The target is a bacterial DOPA 4,5-dioxygenase-related protein: MIKADDTPASVRPSAEKGTPTSMQDIHGYHAHIYFNAQTLDQARALCEAATEKFAVQMGRVHQKLVGPHPDWSCQLAFGHELLADVTLWLALNRDGLVVFLHPLTGNELRDHTDHAIWMGEVRPLDLSALTC

The starting binder is a nanobody: QWQLVESGGGLVQAGGSLRLSCTASGFFISVNDIGWYRQTAGNEREWVAFIQTSGKTDYADSVKGRFTISRDNAKNTVYLQMNSLKPEDTAVYYCATVDSDDDGRAAYWGQGTPVTVSS

Backbone model:
């Protein structure tokens, strides 16, 4: 009798197992709005609307690949007090744009992997941009 | 309105110390990487020190061991403690938000605070 432990990669534990991250380690959040040349105006308008409605910080509207991101992107940065409102507002208003939201805990790799929150679809990140 | 306001600059004798402050309004330093830069007349701004949202810091070789960057999220303020000052540290000092995803480019700048170190 042969034991075949052919576990798909999708069910394996993610990255390094270590000390569990505490909510008290969270210093804030980044939400990345993904887009392309065809959706650039839509994404810019979404991010600008977010800054008009909430005290979020809008980064550059990148028309190139930056960091680990697989698409053009714009970052929204905000504190814990806005998490519920901004997350729900993005879910209701992204209108097909992919959103990648993560906490800021001091562990960049885990924040982009184990701690990631995706709206729309999960996109492949270039994790080599996050390694030592 | 988003603002970064530097303060604490002034005239100090060589060997002295000075603490610069960079206070944000309209946004949180806790969710931003923050850098200190300095500029002398006729030259490009040069990077001095950097603090990530994680608290991780880094320094230009010219200031290592003399300068310390720190952050107080409750006061929405980043500090640059400058010790053992030299005349070559004379410059206008700026803080800026830093886009670590875009090769560490500064994204938004303060107005600057002048520092003069006399011999």
């Amino acid at each position: 009798m042969i034991k075949a432990d052919d576990t798909p990669a999708s069910v394996r534990p993610s990255a390094e197992k270590g000390t569990p991250t505490s909510m008290q380690d969270i210093h804030g959040y980044h939400a990345h709005i993904y887009f392309n040349a065809q959706t650039l105006d839509q994404a810019r308008a979404l991010c600008e609307a977010a800054t008009e409605k909430f005290a979020v910080q809008m980064g550059r509207v990148h028309q190139k690949l930056v960091g680990p991101h697989p698409d053009w992107s714009c970052q929204l940065a905000f504190g814990h007090e806005l998490l519920a409102d901004v997350t729900l507002w993005l879910a209701l208003n992204r209108d097909g744009l992919v959103v990648f939201l993560h906490p800021l805990t001091g562990n960049e790799l885990r924040d982009h992997t184990d701690h990631a929150i995706w709206m729309g679809e999960v996109r492949p990140l270039d994790l080599s941009a996050l390694t030592c | 309105q988003w603002q970064l306001v530097e303060s604490g600059g002034g005239l100090v004798q060589a060997g002295g110390s000075l603490r610069l402050s960079c206070t944000a309004s309209g946004f949180f330093i806790s969710v931003n990487d923050i850098g200190w830069y300095r500029q002398t007349a006729g030259n490009e701004r040069e990077w001095v020190a950097f603090i990530q949202t994680s608290g991780k810091t880094d320094y230009a070789d010219s200031v290592k061991g003399r300068f310390t960057i720190s952050r107080d999220n409750a006061k929405n303020t980043v500090y640059l403690q400058m010790n053992s000052l030299k005349p070559e540290d004379t410059a206008v000092y700026y803080c800026a938000t830093v886009d670590s995803d875009d090769d560490g480019r500064a994204a938004y700048w303060g107005q600057g605070t002048p520092v003069t170190v006399s011999s």

Residues are numbered sequentially along each chain, not by an antibody scheme. The site consists mostly of strands and loops. Of the nanobody's three binding loops, CDR1 lies against target His27, Gly28, His30, Gln57 and Ala77, CDR2 meets target Leu104 and Gly106, and CDR3 follows the target loop from Arg60 to Gly67. All structures and mutation effects here come from computer prediction, not measurement. Below, residues belong to the binder unless marked as the target's.

## Mutant 1: S54N

How does asparagine compare with serine at position 54 in CDR2?

Result: S54N is inferior to the starting design by the score. Serine rests against target Gly106, whereas the mutant cannot be placed reliably on the target. Space here may be limited.

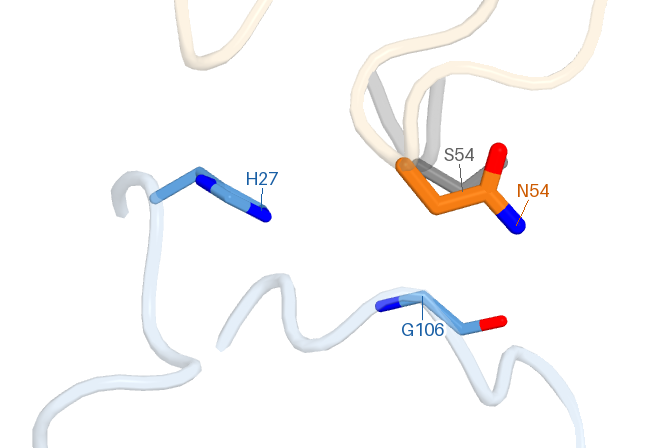
S54N overlaid on the earlier pose, with the old side chain gray, the new one orange, and target His27 and Gly106 blue. Throughout, dashed lines are the polar contacts of just the one model drawn; some don't hold up in repeat predictions, and the text doesn't count them.

## Mutant 2: Q52K

What does a positive charge at position 52 in CDR2 do?

Result: Q52K is strongly favored by the calculation and becomes the best design so far. Glutamine has no consistent partner, but lysine forms a salt bridge with target Glu108. This pairing probably outweighs the loss of Phe27's contact with target Gln57.

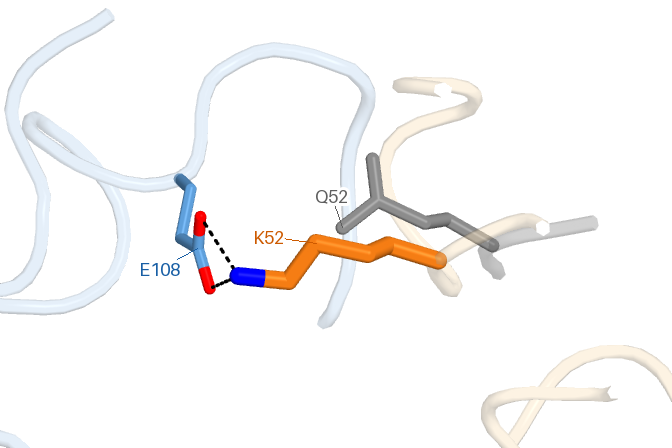
Q52K with target Glu108.

## Mutant 3: V31E

What happens when glutamate replaces Val31 in CDR1?

Result: With V31E, the modelled interaction gets much weaker. Valine nestles against target Gly28, Ala77 and Leu104, and its backbone hydrogen-bonds to target His30. The mutant has no dependable pose, plausibly because burying a charge in this nonpolar patch is costly.

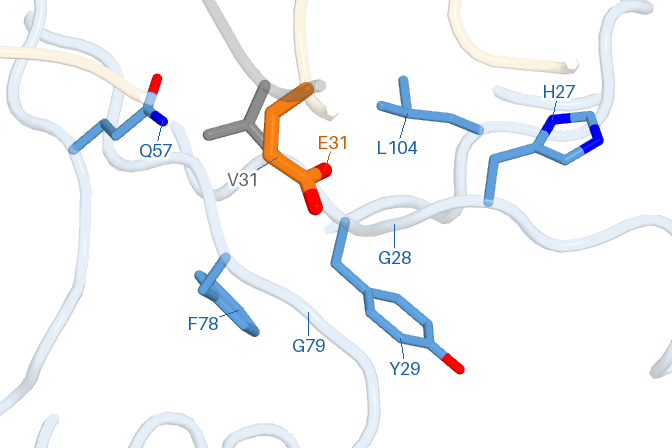
V31E among target Gly28, Gln57, Phe78 and Leu104.

## Mutant 4: S54Y

How does an aromatic ring fare at position 54?

Result: The calculation disfavors S54Y. Tyrosine keeps serine's contact with target Gly106, spreads onto neighbors including target Leu104 and His112, and hydrogen-bonds to target Asp111. However, the Lys52 salt bridge disappears, as does packing by Thr53 on target Leu104 and Asp101 on target Gly67. The ring seems to displace contacts worth more than its own.

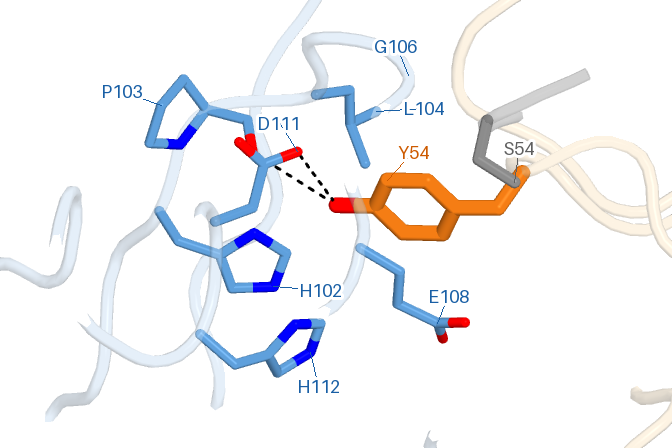
S54Y with target Leu104, Gly106, Glu108, Asp111 and His112.

## Mutant 5: S30G+K56R

What follows from glycine in CDR1 together with arginine in CDR2?

Result: S30G+K56R is inferior by the score. Ser30 lies against target His27 and hydrogen-bonds to its backbone, while glycine only grazes it. Position 56 stays at the fringe with either side chain. The missing bond is a likely cause, but other contacts shift and neither mutation is tested alone.

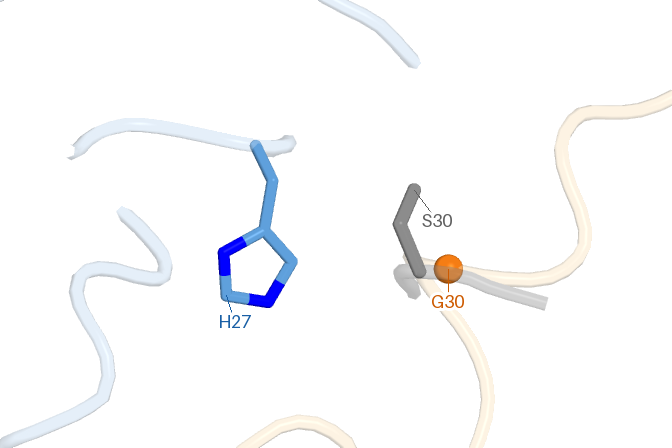
S30G beside target His27.

## Mutant 6: S54R

What is the effect of a long, positive side chain at position 54?

Result: S54R is strongly disfavored by the calculation. Serine's fit against target Gly106 gives way to a complex too uncertain to interpret. As with asparagine and tyrosine, extra bulk may be the problem.

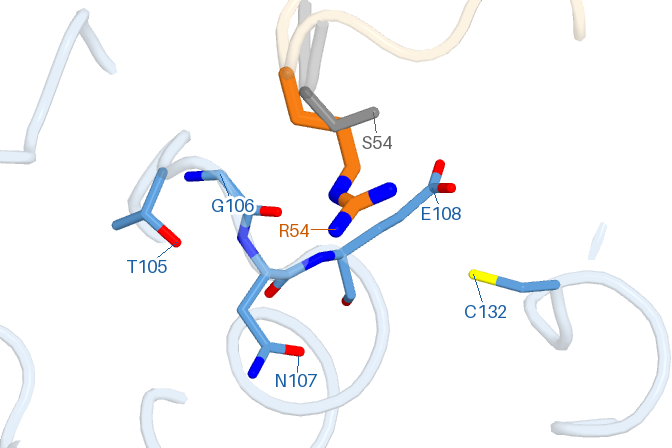
S54R overlaid on the earlier pose, near target Gly106, Asn107 and Glu108.

## Mutant 7: D99T

Can threonine stand in for Asp99 in CDR3?

Result: D99T makes the modelled interaction far weaker. Aspartate hydrogen-bonds to target His62, and the mutant finds no reliable placement. Neutral, branched threonine presumably cannot reproduce the carboxylate's charge or geometry.

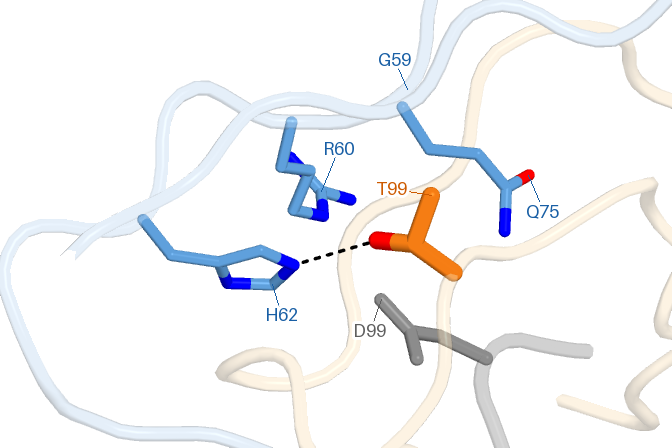
D99T with target Arg60, His62 and Gln75.

## Mutant 8: S30D+S54D

What if two interface serines both become aspartate?

Result: The calculation disfavors S30D+S54D. Asp30 loses serine's hydrogen bond to target His27. Asp54 still meets target Gly106, but Lys52 no longer pairs with target Glu108, perhaps disturbed by the added negative charge nearby. Either mutation could be responsible.

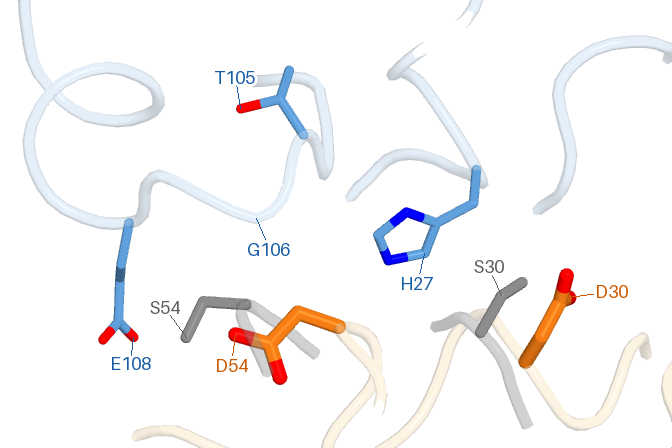
S30D+S54D with target His27, Gly106 and Glu108.

## Mutant 9: A106P

How does proline fare at position 106 in CDR3?

Result: A106P is superior by the score and joins Q52K in the best design so far. Ala106 has no consistent contact in the Q52K design, whereas the proline backbone hydrogen-bonds to target Arg60. Proline restricts backbone motion, so it may hold the loop in a suitable shape.

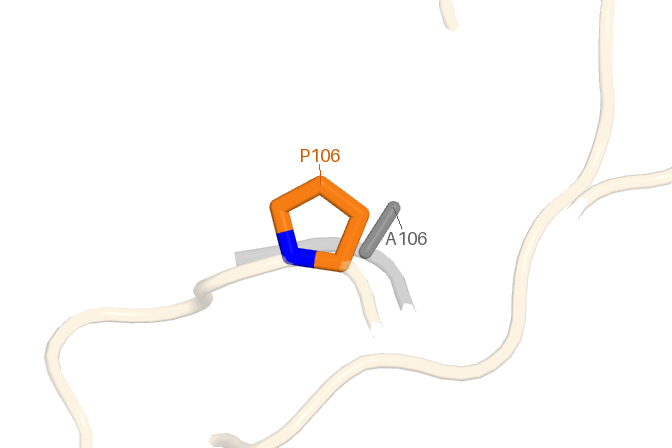
A106P, with no target residue near enough to be drawn.

## Mutant 10: S54P+R105Y

What comes of proline in CDR2 combined with tyrosine in CDR3?

Result: S54P+R105Y is far inferior by the score. Like their predecessors, Pro54 touches target Gly106 and Tyr105 touches target Arg60. Tyrosine removes a close approach of two positive charges, but the Pro106 hydrogen bond and some packing on target Val66 and Gly67 are lost. The two mutations' effects cannot be separated.

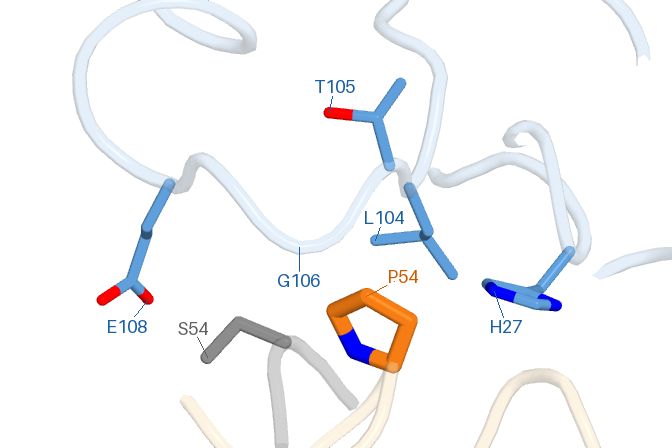
S54P near target Leu104, Thr105 and Gly106.

## Mutant 11: R105G

What happens when Arg105 loses its side chain altogether?

Result: The modelled interaction gets weaker with R105G. Arginine lies against target Arg60 despite their like charges, and glycine hardly reaches it. Asp99 gains contacts, but the Pro106 hydrogen bond and Asp102's salt bridge to target Lys64 vanish. Arginine's packing and support of the loop may outweigh the repulsion.

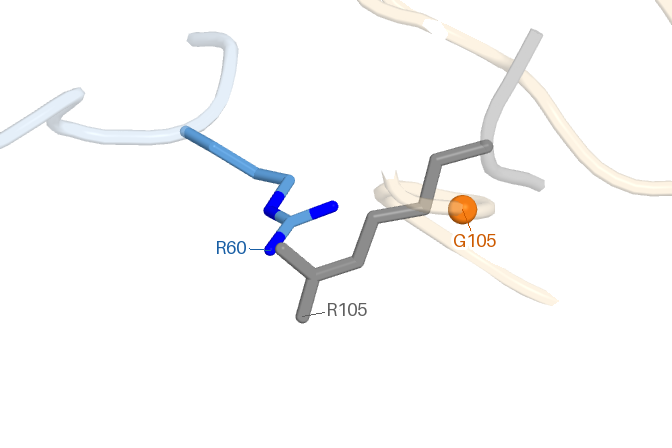
R105G beside target Arg60.

## Mutant 12: F28I+A107P

How do isoleucine in CDR1 and a second proline in CDR3 fare together?

Result: F28I+A107P is disfavored by the calculation. Both positions only skim the target, before and after. Elsewhere, Asp103 gains a salt bridge to target Arg60, but Asp101 loses its backbone hydrogen bond to target Gly67 and Ser54 leaves target Gly106. The cost therefore looks indirect, and cannot be assigned to one mutation.

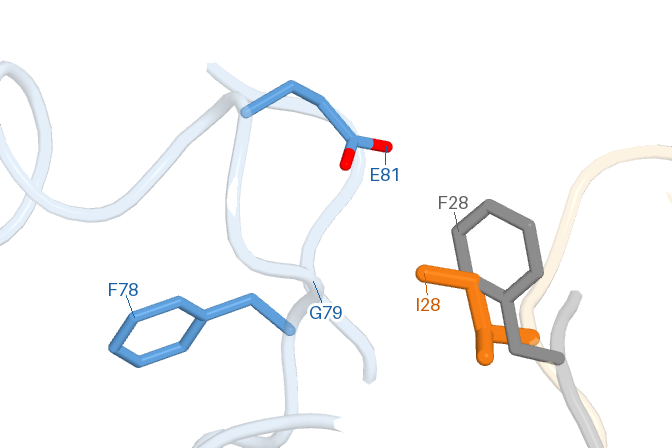
F28I with target Phe78, Gly79 and Glu81.

## Mutant 13: S54T+D101T

What does threonine do at both positions 54 and 101?

Result: S54T+D101T greatly weakens the modelled interaction. Position 54 keeps its contact with target Gly106. Asp101 fits against target Val66 and Gly67, hydrogen-bonding to the latter's backbone and to target His69, while Thr101 only brushes this loop. That points to D101T, although S54T may contribute.

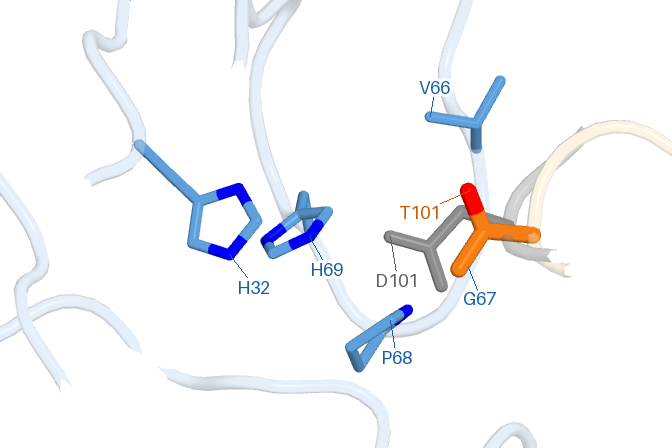
D101T with target Val66, Gly67 and His69.

## Mutant 14: F28L+A107D

How do leucine at position 28 and aspartate at position 107 fare together?

Result: The calculation favors F28L+A107D, and both mutations enter the best design so far. Position 28 remains peripheral, trading a faint contact with target Glu81 for one with target Gly79. Where Ala107 scarcely reaches target Arg60, aspartate forms a salt bridge. This is the likelier source of the gain, though neither mutation is tested alone.

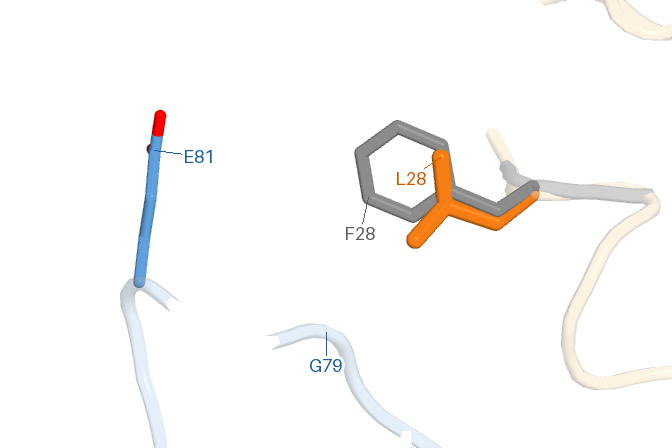
F28L near target Gly79 and Glu81.

## Mutant 15: V31L

Does a larger nonpolar side chain suit position 31?

Result: V31L is inferior by the score. Leucine keeps most of valine's contacts but exchanges target Leu104 for target Gln57 and Phe78, and Ser30 loses its hold on target His27. The extra bulk appears to shift CDR1.

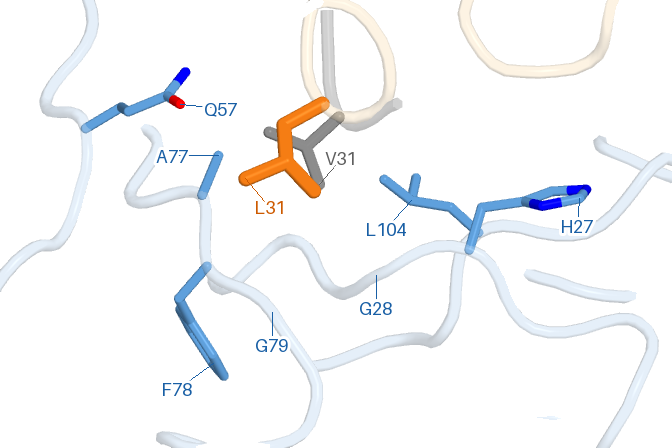
V31L among target His27, Gln57, Ala77, Phe78 and Leu104.

## Mutant 16: T53D+P106A

What if Thr53 in CDR2 becomes aspartate while position 106 returns to alanine?

Result: With T53D+P106A, the modelled interaction gets weaker. Asp53 still rests on target Leu104 and adds a backbone hydrogen bond to target His27, but brings negative charge close to target Glu108. Ala106 retains the bond to target Arg60. Both repulsion and loss of the previously favored proline may matter.

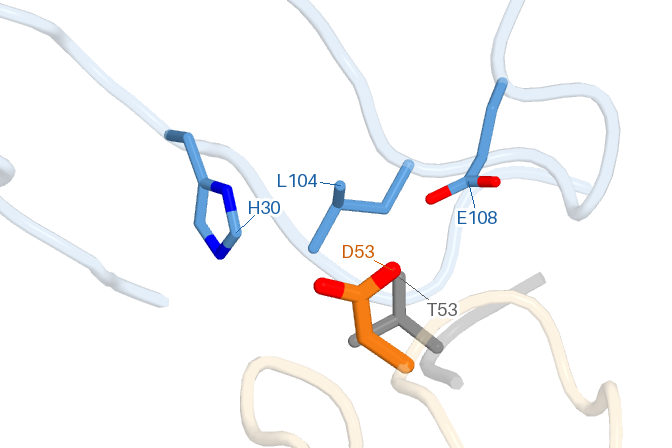
T53D with target His30, Leu104 and Glu108.

## Mutant 17: S30Y

How does tyrosine compare with serine at position 30?

Result: S30Y leaves the score essentially unchanged and is not carried forward. Tyrosine still lies against target His27 and hydrogen-bonds to it through its own backbone, although Val31 loses contact with target Gly28. Keeping a bond to target His27 may explain the tolerance.

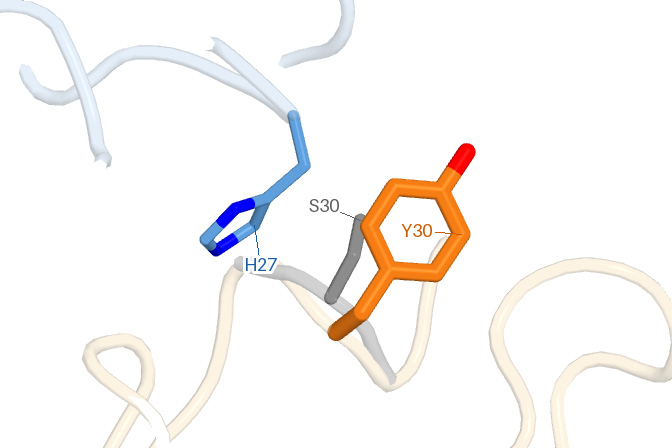
S30Y beside target His27.

## Mutant 18: T53L

What does leucine do in place of Thr53?

Result: T53L is disfavored by the calculation. Both side chains sit against target Leu104, so the contacts do not explain the difference.

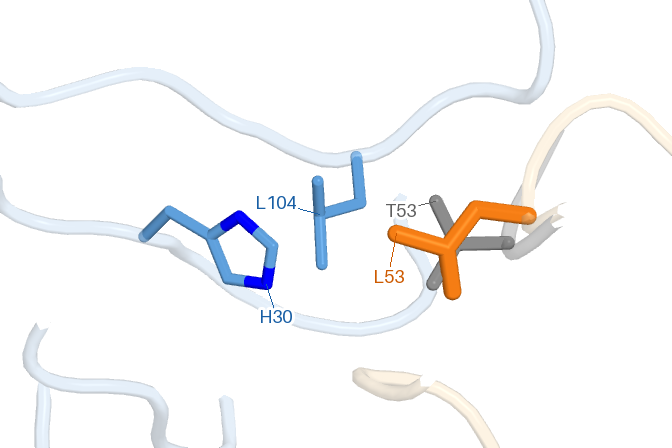
T53L with target His30 and Leu104.

## The best design overall

The best design carries F28L+Q52K+A106P+A107D. It is far superior to the start by the score, and its interface is predicted with confidence.

Its sequence is: QWQLVESGGGLVQAGGSLRLSCTASGFLISVNDIGWYRQTAGNEREWVAFIKTSGKTDYADSVKGRFTISRDNAKNTVYLQMNSLKPEDTAVYYCATVDSDDDGRPDYWGQGTPVTVSS

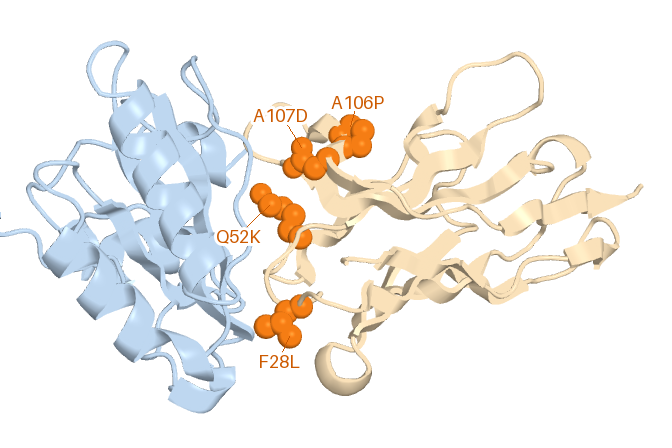
The final complex, with the target pale blue, the binder pale orange, and the side chains of F28L+Q52K+A106P+A107D as orange spheres.

## What this target wants from a binder

The predictions favor complementary charges around a small nonpolar contact. Lys52 supplies a positive partner for target Glu108, while Asp102 and Asp107 supply negative partners for target Lys64 and Arg60. Aspartate is also preferred at positions 99 and 101, where it hydrogen-bonds to target His62 and His69. The evidence for positions 101 and 107 comes from paired mutations, and that for 102 from contacts alone.

In CDR1, the calculation prefers compact, nonpolar Val31 against target Ala77 and Leu104, and a residue at position 30 that keeps a hydrogen bond to target His27. In CDR2, it prefers small, polar Thr53 and Ser54. In CDR3, Arg105 and Pro106 appear to support the loop beside target Arg60.

The predictions argue against negative charge or extra bulk at position 31, larger side chains at 54, leucine at 53, glycine at 105 and removal of the CDR3 aspartates that face the target's histidines. More tentatively, they also discourage acidic residues near target Glu108.